Interviewer: The target is a DUF3297 family protein from an unclassified Variovorax.

Target sequence: MNDSTTRPDLPDHLSIDPRSAHHVAAVFEHDIGIRFNGKDRADVEEYCVSEGWIKVPAGKTLDRKGKPLMLKLKGKVEAFYR

Starting nanobody, numbered sequentially along the chain: QVQLQESGGGLVQAGGSLRLSCAASGRTDSLNAMAWFRQTPGKEREFVAAILFRWDSTLYADSVKGRLTISRGNAKNTVSLQMNVLKPDDTAVYYCAASERRGLFRYAYWGQGTQVTVSS

Predicted starting complex, target first:
Amino acid sequence: MNDSTTRPDLPDHLSIDPRSAHHVAAVFEHDIGIRFNGKDRADVEEYCVSEGWIKVPAGKTLDRKGKPLMLKLKGKVEAFYR
Amino acid sequence: QVQLQESGGGLVQAGGSLRLSCAASGRTDSLNAMAWFRQTPGKEREFVAAILFRWDSTLYADSVKGRLTISRGNAKNTVSLQMNVLKPDDTAVYYCAASERRGLFRYAYWGQGTQVTVSS
């Protein structure tokens, strides 16, 4: 199934970080939405539906490698294409 | 808050090359990615390529891999799309898009587009 017009199923675990094992480049050709505990969140950088968490940046603070500090929030996760 | 302006479109023979450019102006320090999409009449916009600024990483649609290259331009707020070995199927309006520093992408800003026409 190599049809570029077909959107892949969103994975259970997904990260925006291209160095992550959970980065799936094809899904990022589309707009992705996340609903967390029933509310749309625009700041999710990683999620896992089955484990029930999202990772969001903790403001503008960066770690020693120049990456934002991340908060892991536990709750109900729904991922969808917009 | 961010304005995008494409340039470099035009008419070219099959097998030829074009270089598209997109300049971002306004509050560009919040941008997370810039991308190229294309659209033919009566069809949905098709993703072409993106550059993720935080990781300096590129993404390409399978249909353009090896022929089209996205890169940063000379100016910090500019990206380019080098288009080689062009085919009639590459004929489309090419749009520049940009995403703010937020989550799993949302292309919030769009240019007006530039026409690329590839003649056989």

Designer: Every structure and every effect on binding here is a computed prediction, not a measurement.

Interviewer: The first trial combines Leu52Ile in CDR2 with Leu104Asn and Arg106Tyr in CDR3. Leu52 grazes the target's Ile16, and Arg106 sits near its like-charged Arg82. Leu104 rests against target Ile16, Phe28, Ile32, Ile34, Val44 and Tyr47, with a backbone hydrogen bond to Val44. How does the variant compare?

Designer: It probably underperforms the starting design, which remains our baseline. No reliable pose emerges. Polar asparagine may suit that greasy patch poorly, but the three swaps can't be separated.

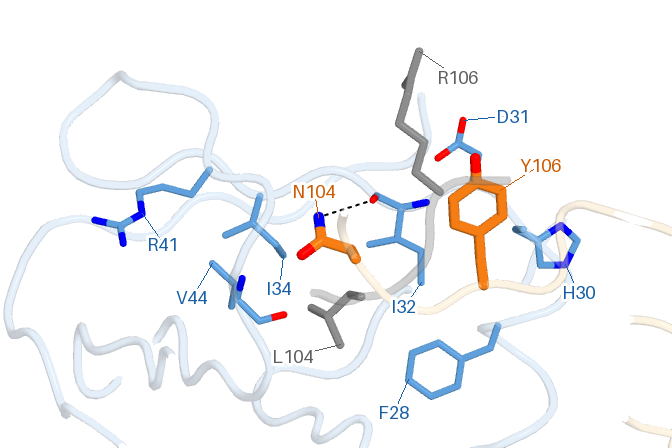
Leu104Asn and Arg106Tyr near target Phe28, Asp31, Ile32 and Val44, with old side chains gray, new ones orange and target residues blue. The close-ups each come from a single predicted structure, whose polar contacts are dashed; the text follows the consensus of the predictions, so the two can differ.

Interviewer: Next come Leu59Pro, Phe105Met and Arg106Glu. Leu59, in CDR2, brushes target His23, Ala25 and Phe28, Phe105 lies against Ile16 and Phe28, and Arg106 is near Arg82. Is binding tightened or loosened?

Designer: Loosened, by the look of the prediction, with the binder's placement uncertain. Proline could distort the backbone, though any of the swaps might be responsible.

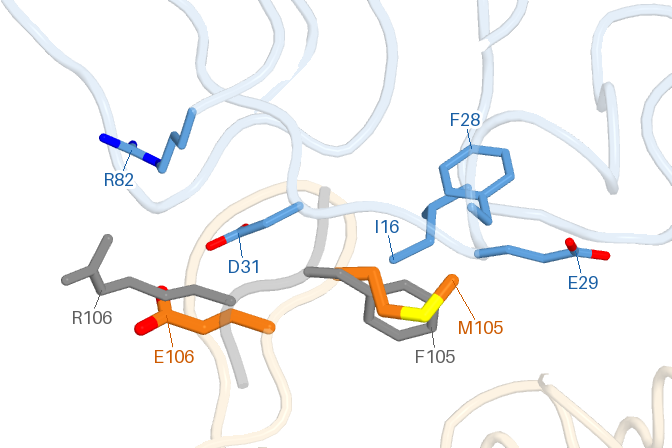
Phe105Met and Arg106Glu with target Ile16, Phe28, Asp31 and Arg82.

Interviewer: Gly103, in CDR3, lightly touches target Ile16 and the stretch from Ala42 to Glu45. How does Gly103Phe alter the interaction?

Designer: The predicted interaction is about the same, so glycine stays. Phe103 packs against target Ala42 and makes a backbone hydrogen bond with it, and binder Phe105 gains Ile32 and Val44. But Leu104 loses Phe28, Ile32 and Ile34, so the gains and losses may cancel.

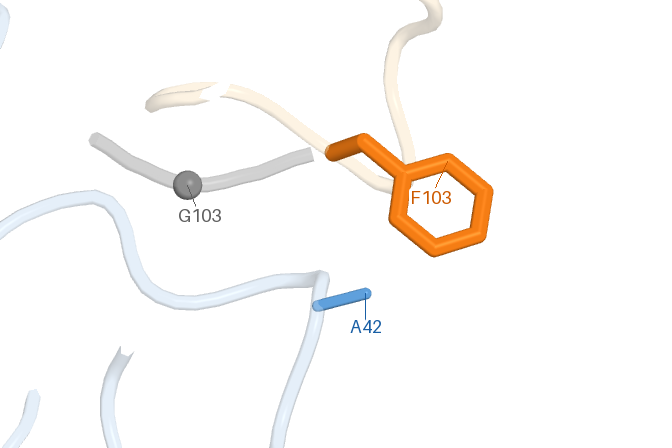
Gly103Phe beside target Ala42, with the old binder laid onto the new pose.

Interviewer: Arg54, in CDR2, forms a salt bridge with target Glu45 and leans on Pro68. Phe105 still meets Ile16 and Phe28, and Arg106 neighbours Arg82. Is binding impaired by Arg54Asn, Phe105Met and Arg106Thr?

Designer: Yes, it's predicted to be impaired, and no convincing complex forms. Asparagine cannot supply the salt bridge, which is one possible cause.

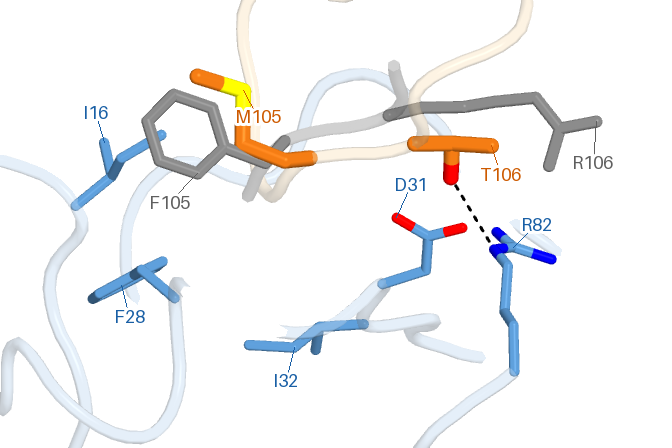
Phe105Met and Arg106Thr with target Ile16, Phe28, Ile32 and Arg82.

Interviewer: Take Leu104Gln alone, replacing the leucine in the target's hydrophobic patch around Phe28, Ile32 and Ile34. How does it compare with the baseline?

Designer: It probably matches the baseline and isn't kept. The pose shifts, and Gln104 contacts target Ile16 and hydrogen-bonds to Glu45. Binder Arg102 gains a salt bridge with Asp43, and Phe105 reaches Leu14. This new arrangement may make up for leaving much of the patch.

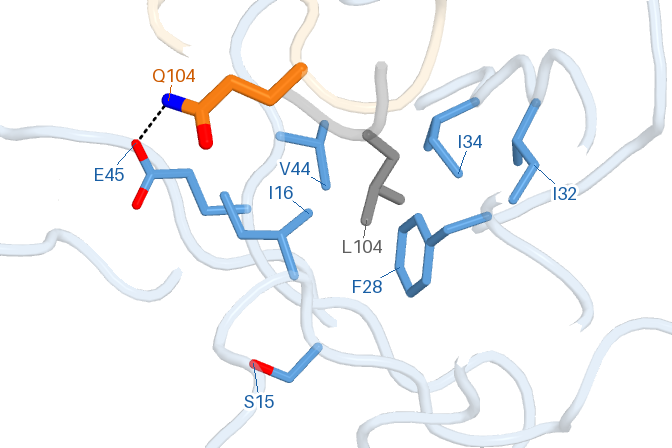
Leu104Gln with target Ile16, Phe28, Ile32, Ile34 and Glu45.

Interviewer: Trp55, in CDR2, covers target Ile16, Asp17 and Pro18 and hydrogen-bonds to Asp17. With Trp55Gln, is binding tighter or looser?

Designer: Looser, it appears from the model, which finds no dependable pose. Glutamine can donate a hydrogen bond, but it lacks the broad ring that seems to suit this target loop.

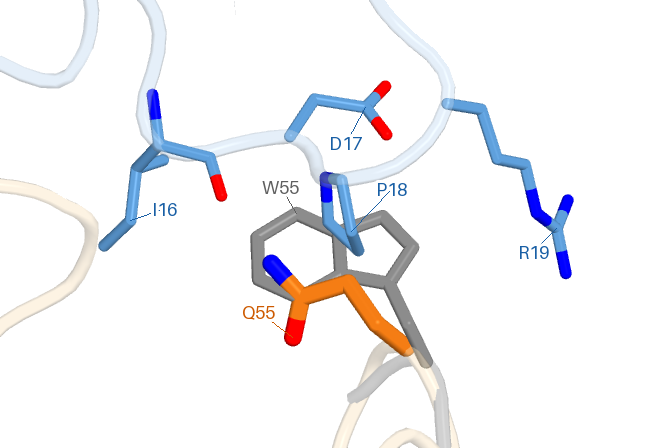
Trp55Gln laid onto the earlier pose, beside target Ile16, Asp17, Pro18 and Arg19.

Interviewer: What do Asn32Val, Arg54Leu and Trp55Phe do together? Asn32, in CDR1, skims target Ile16, Arg54 pairs with Glu45, and Trp55 lies over Ile16 to Pro18.

Designer: The modelled interaction is diminished, and the docking is unsettled. Leucine has no charge for Glu45, and phenylalanine has no side-chain donor for Asp17. Either loss could matter, as could the CDR1 swap.

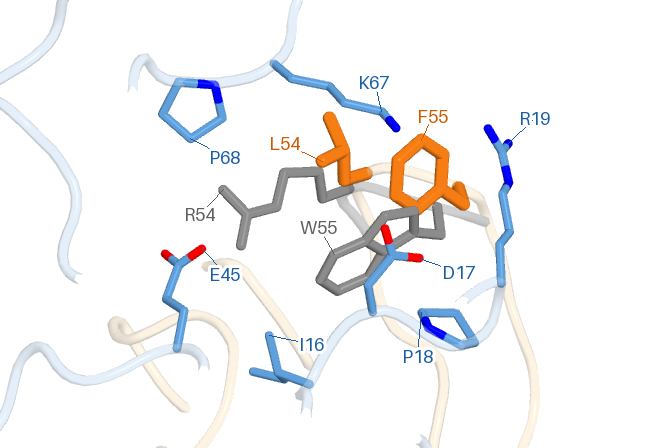
Trp55Phe and Arg54Leu laid onto the earlier pose, near target Asp17, Pro18, Glu45 and Pro68.

Interviewer: Phe105, in CDR3, sits against target Ile16 and Phe28. Does Phe105Leu impair binding?

Designer: Not at all; predicted binding is enhanced, and this becomes the baseline. Leu105 keeps the contact with Ile16 and gains no new partner, so the contacts don't explain it. A smaller hydrophobic side chain may simply fit more easily.

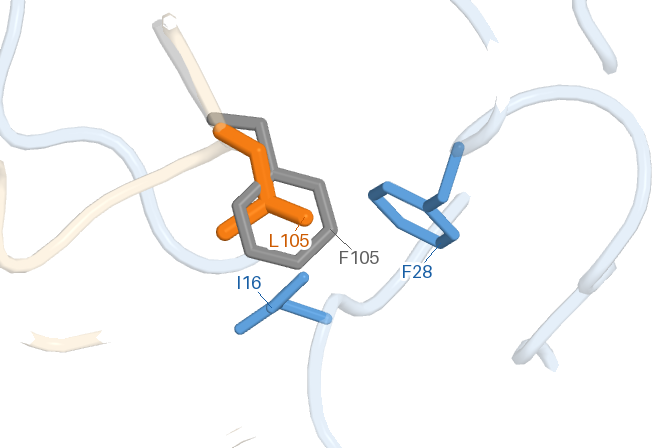
Phe105Leu with target Ile16 and Phe28.

Interviewer: Arg54 still bridges to target Glu45 and touches Pro68. How does Arg54His fare?

Designer: It probably falls short of the baseline. His54 retains Pro68 but loses the salt bridge. Histidine is shorter and mostly uncharged, which suggests this position needs a positive charge with reach.

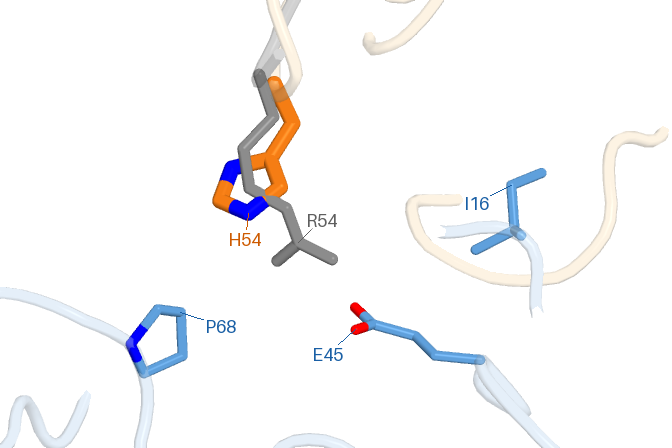
Arg54His with target Ile16, Glu45 and Pro68.

Interviewer: Now consider Arg101Asn, Arg106His and Ala108Glu, all in CDR3. Arg101 rests on target Ala42, Arg106 presses against Arg82, and Ala108 has no stable contact. Do they tighten or loosen binding?

Designer: They tighten it, going by the prediction, and all three enter the baseline. His106 hydrogen-bonds to target Asp31, Asn101 only grazes Ala42, and Glu108 has no steady partner. Binder Trp55 gains Arg19 and Arg102 gains Pro68, although framework Asp62 approaches the like-charged Glu29. Trading repulsion for a hydrogen bond at 106 plausibly helps, but that swap isn't isolated.

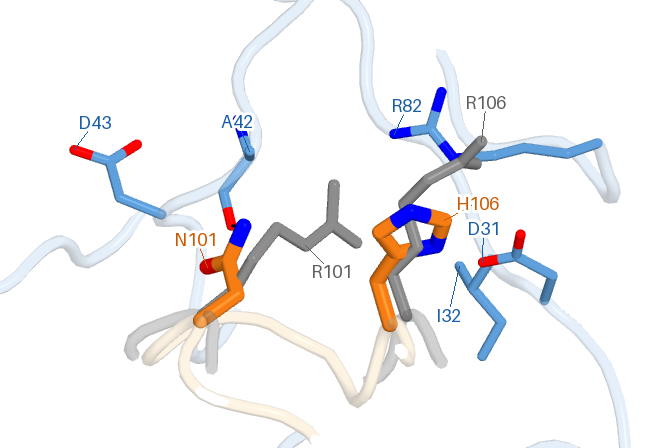
Arg106His and Arg101Asn with target Asp31, Ala42 and Arg82.

Interviewer: Leu52 makes only slight contact with target Ile16 and Pro18. How does Leu52Val change the interaction?

Designer: It's greatly diminished in the prediction. Val52 has no lasting target contact. Binder Trp55 loses Arg19 and its hydrogen bond to Asp17, and Leu105 loses Phe28, which it touches in the baseline. Arg54 gains Pro68 and Leu59 gains Phe28, apparently to little avail. Leucine may matter by positioning its neighbours.

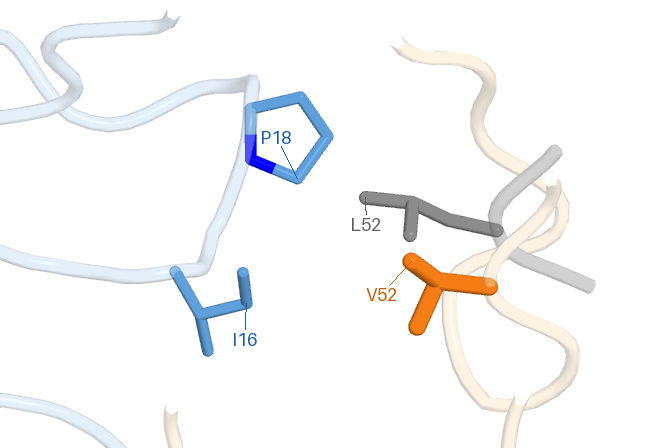
Leu52Val with target Ile16 and Pro18.

Interviewer: Arg54 pairs with target Glu45, Trp55 spans Ile16 to Arg19, and Leu105 meets Ile16 and Phe28. Is binding impaired by Arg54Asn, Trp55Asn and Leu105Ile?

Designer: Yes, severely, according to the model. The binder takes a different pose, in which Asn54 hydrogen-bonds to target Asp31, Asn55 has no steady contact, and Ile105 only brushes Ile16, Ala42, Val44 and Glu45. Losing two CDR2 anchors is a likely cause, consistent with the single swaps at 54 and 55.

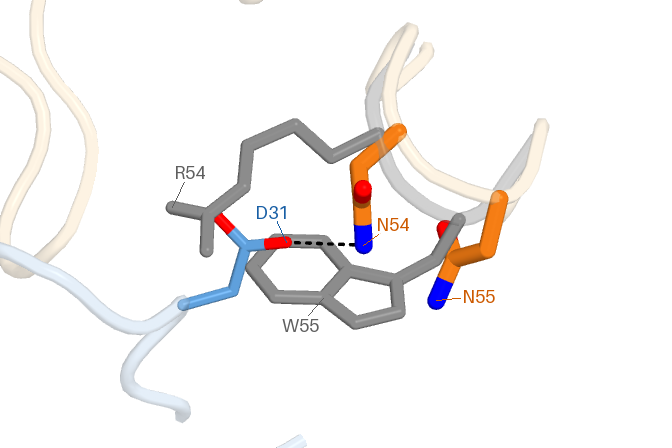
Trp55Asn and Arg54Asn with target Asp31, the old binder laid onto the new pose.

Interviewer: Arg102, in CDR3, contacts target Glu45, Pro57 and Pro68, with a salt bridge to Glu45. How does Arg102Val compare with the baseline?

Designer: It probably outperforms the baseline, and replaces it. Val102 nestles against target Ile16 and Glu45. Binder Arg54 gains Pro68, while Trp55 loses Arg19 and Leu104 loses Leu14 and Ile16. Since Arg54 already pairs with Glu45, compact hydrophobic packing may be worth more here than a second salt bridge.

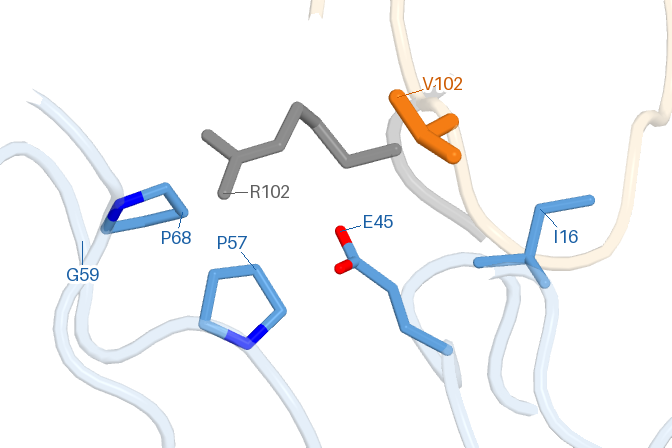
Arg102Val with target Ile16, Glu45, Pro57 and Pro68.

Interviewer: Asn101 skims target Ala42 and Asp43, Val102 sits on Ile16 and Glu45, and His106 bonds to Asp31. With Asn101Asp, Val102Arg and His106Asn, is binding tightened or loosened?

Designer: Much loosened, the prediction suggests. Asp101 has no stable contact, Arg102 merely grazes Ala42, and Asn106 brushes Asp31 and Arg82 without the hydrogen bond. Binder Leu104 trades Glu45 for Ile16, and Leu59 loses Ala25. Restoring arginine undoes a favourable swap, and target Asp43 might repel Asp101, but each swap's share is unknown.

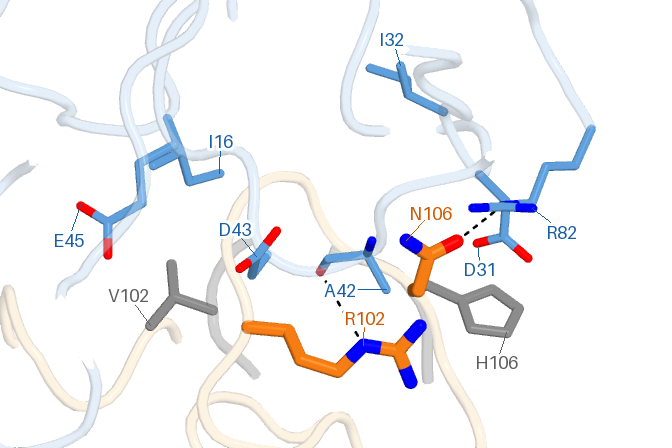
Val102Arg and His106Asn with target Ile16, Asp31, Ala42, Glu45 and Arg82.

Interviewer: What is the effect of Ser57Val, Gly103His and Leu104Tyr? Ser57, in CDR2, touches target Pro18, and Gly103 lies lightly along Ile16 and Ala42 to Glu45. Leu104 contacts Phe28, Ile32, Ile34, Glu45 and Tyr47.

Designer: The computed interaction is sharply diminished, with no trustworthy pose. Two adjacent rings may crowd CDR3, though phenylalanine alone was tolerated at 103 and the Ser57 swap could contribute.

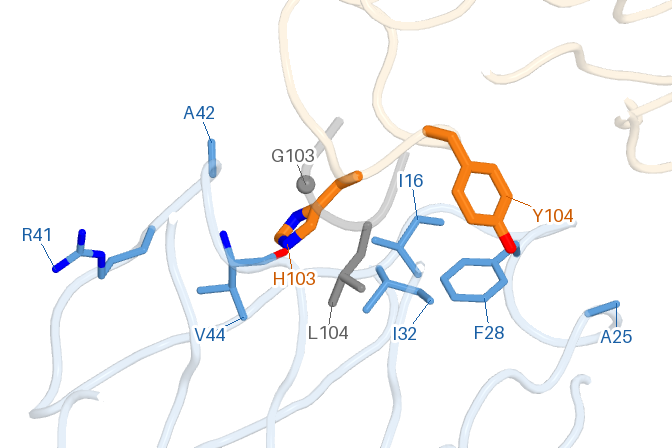
Leu104Tyr and Gly103His laid onto the earlier pose, near target Ile16, Phe28, Ile32 and Val44.

Interviewer: Leu104 occupies that same patch and bonds to the backbone of target Val44. Does Leu104Ile impair binding?

Designer: Yes, predicted binding is heavily impaired. Ile104 keeps Phe28, Ile32, Ile34 and the backbone bond, and packs against Val44, but gives up Glu45 and Tyr47. Binder Leu59 also loses Ala25. Those changes hardly explain so large a drop. Branching next to the backbone may fit poorly, since glutamine, which lacks that branch, was tolerated in an earlier baseline.

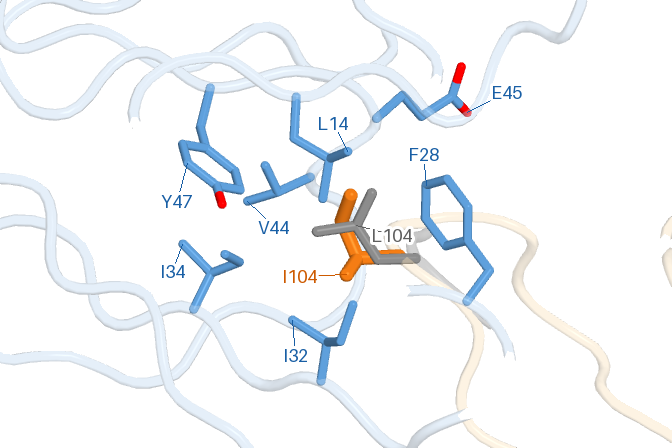
Leu104Ile with target Phe28, Ile32, Ile34, Val44, Glu45 and Tyr47.

Interviewer: Leu105 lies against target Ile16 and Phe28. How does Leu105His measure up?

Designer: It probably underperforms the baseline. His105 packs against Phe28 and hydrogen-bonds to its backbone, but leaves Ile16. Binder Ala61 and Asp62 engage Glu29, and Leu104 trades Glu45 for Leu14, while Val102 loses Ile16 and Leu59 loses Ala25. The new polar contacts seem not to repay the lost hydrophobic ones.

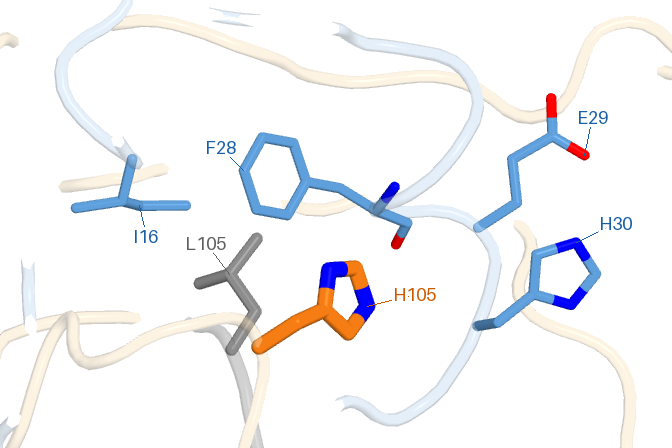
Leu105His with target Ile16, Phe28, Glu29 and His30.

Interviewer: Leu52 now rests on target Ile16. Does Leu52Tyr tighten or loosen binding?

Designer: It looks far looser in the model, so leucine stays. Tyr52 still contacts Ile16, but binder Trp55 loses its hydrogen bond to Asp17, Val102 loses Ile16, and Leu104 loses Glu45. Smaller valine also cost that hydrogen bond, so leucine's size and shape seem to keep the neighbouring residues in place.

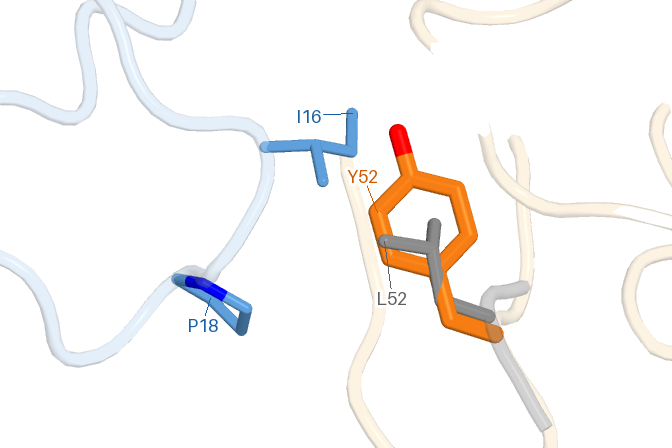
Leu52Tyr with target Ile16 and Pro18.

Interviewer: Which design is best overall?

Designer: The one carrying Arg101Asn, Arg102Val, Phe105Leu, Arg106His and Ala108Glu, all in CDR3. It is predicted to bind far better than the start, with moderate confidence in the interface.

Final sequence: QVQLQESGGGLVQAGGSLRLSCAASGRTDSLNAMAWFRQTPGKEREFVAAILFRWDSTLYADSVKGRLTISRGNAKNTVSLQMNVLKPDDTAVYYCAASENVGLLHYEYWGQGTQVTVSS

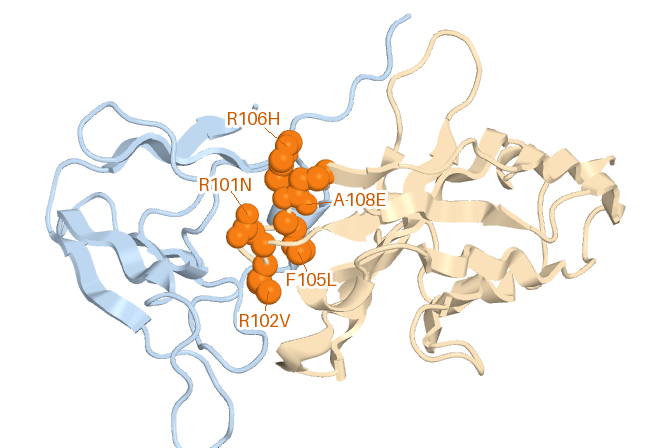
The final complex, with the target pale blue, the binder pale orange and the side chains that differ from the start as orange spheres.

Interviewer: What does this target want from a binder?

Designer: The predictions favor compact hydrophobic side chains in CDR3. Leu104 fills the target patch of Phe28, Ile32, Ile34 and Tyr47 and bonds to the Val44 backbone. Val102 meets Ile16 and Glu45, and Leu105 meets Ile16 and Phe28. Histidine at 106 offers a hydrogen bond to Asp31 and avoids an arginine beside Arg82, though its benefit appears only in combination.

In CDR2, they favor Trp55 as a broad ring over target Ile16 to Pro18 and a donor to Asp17, Arg54 as a long positive partner for Glu45, and Leu52 as a closely fitted support.

They argue against valine or tyrosine at 52, losing the charge at 54, shrinking Trp55, isoleucine at 104 and histidine at 105. Nor do they reward every salt bridge: the pairing with target Glu45 seems valuable from position 54 and dispensable from 102.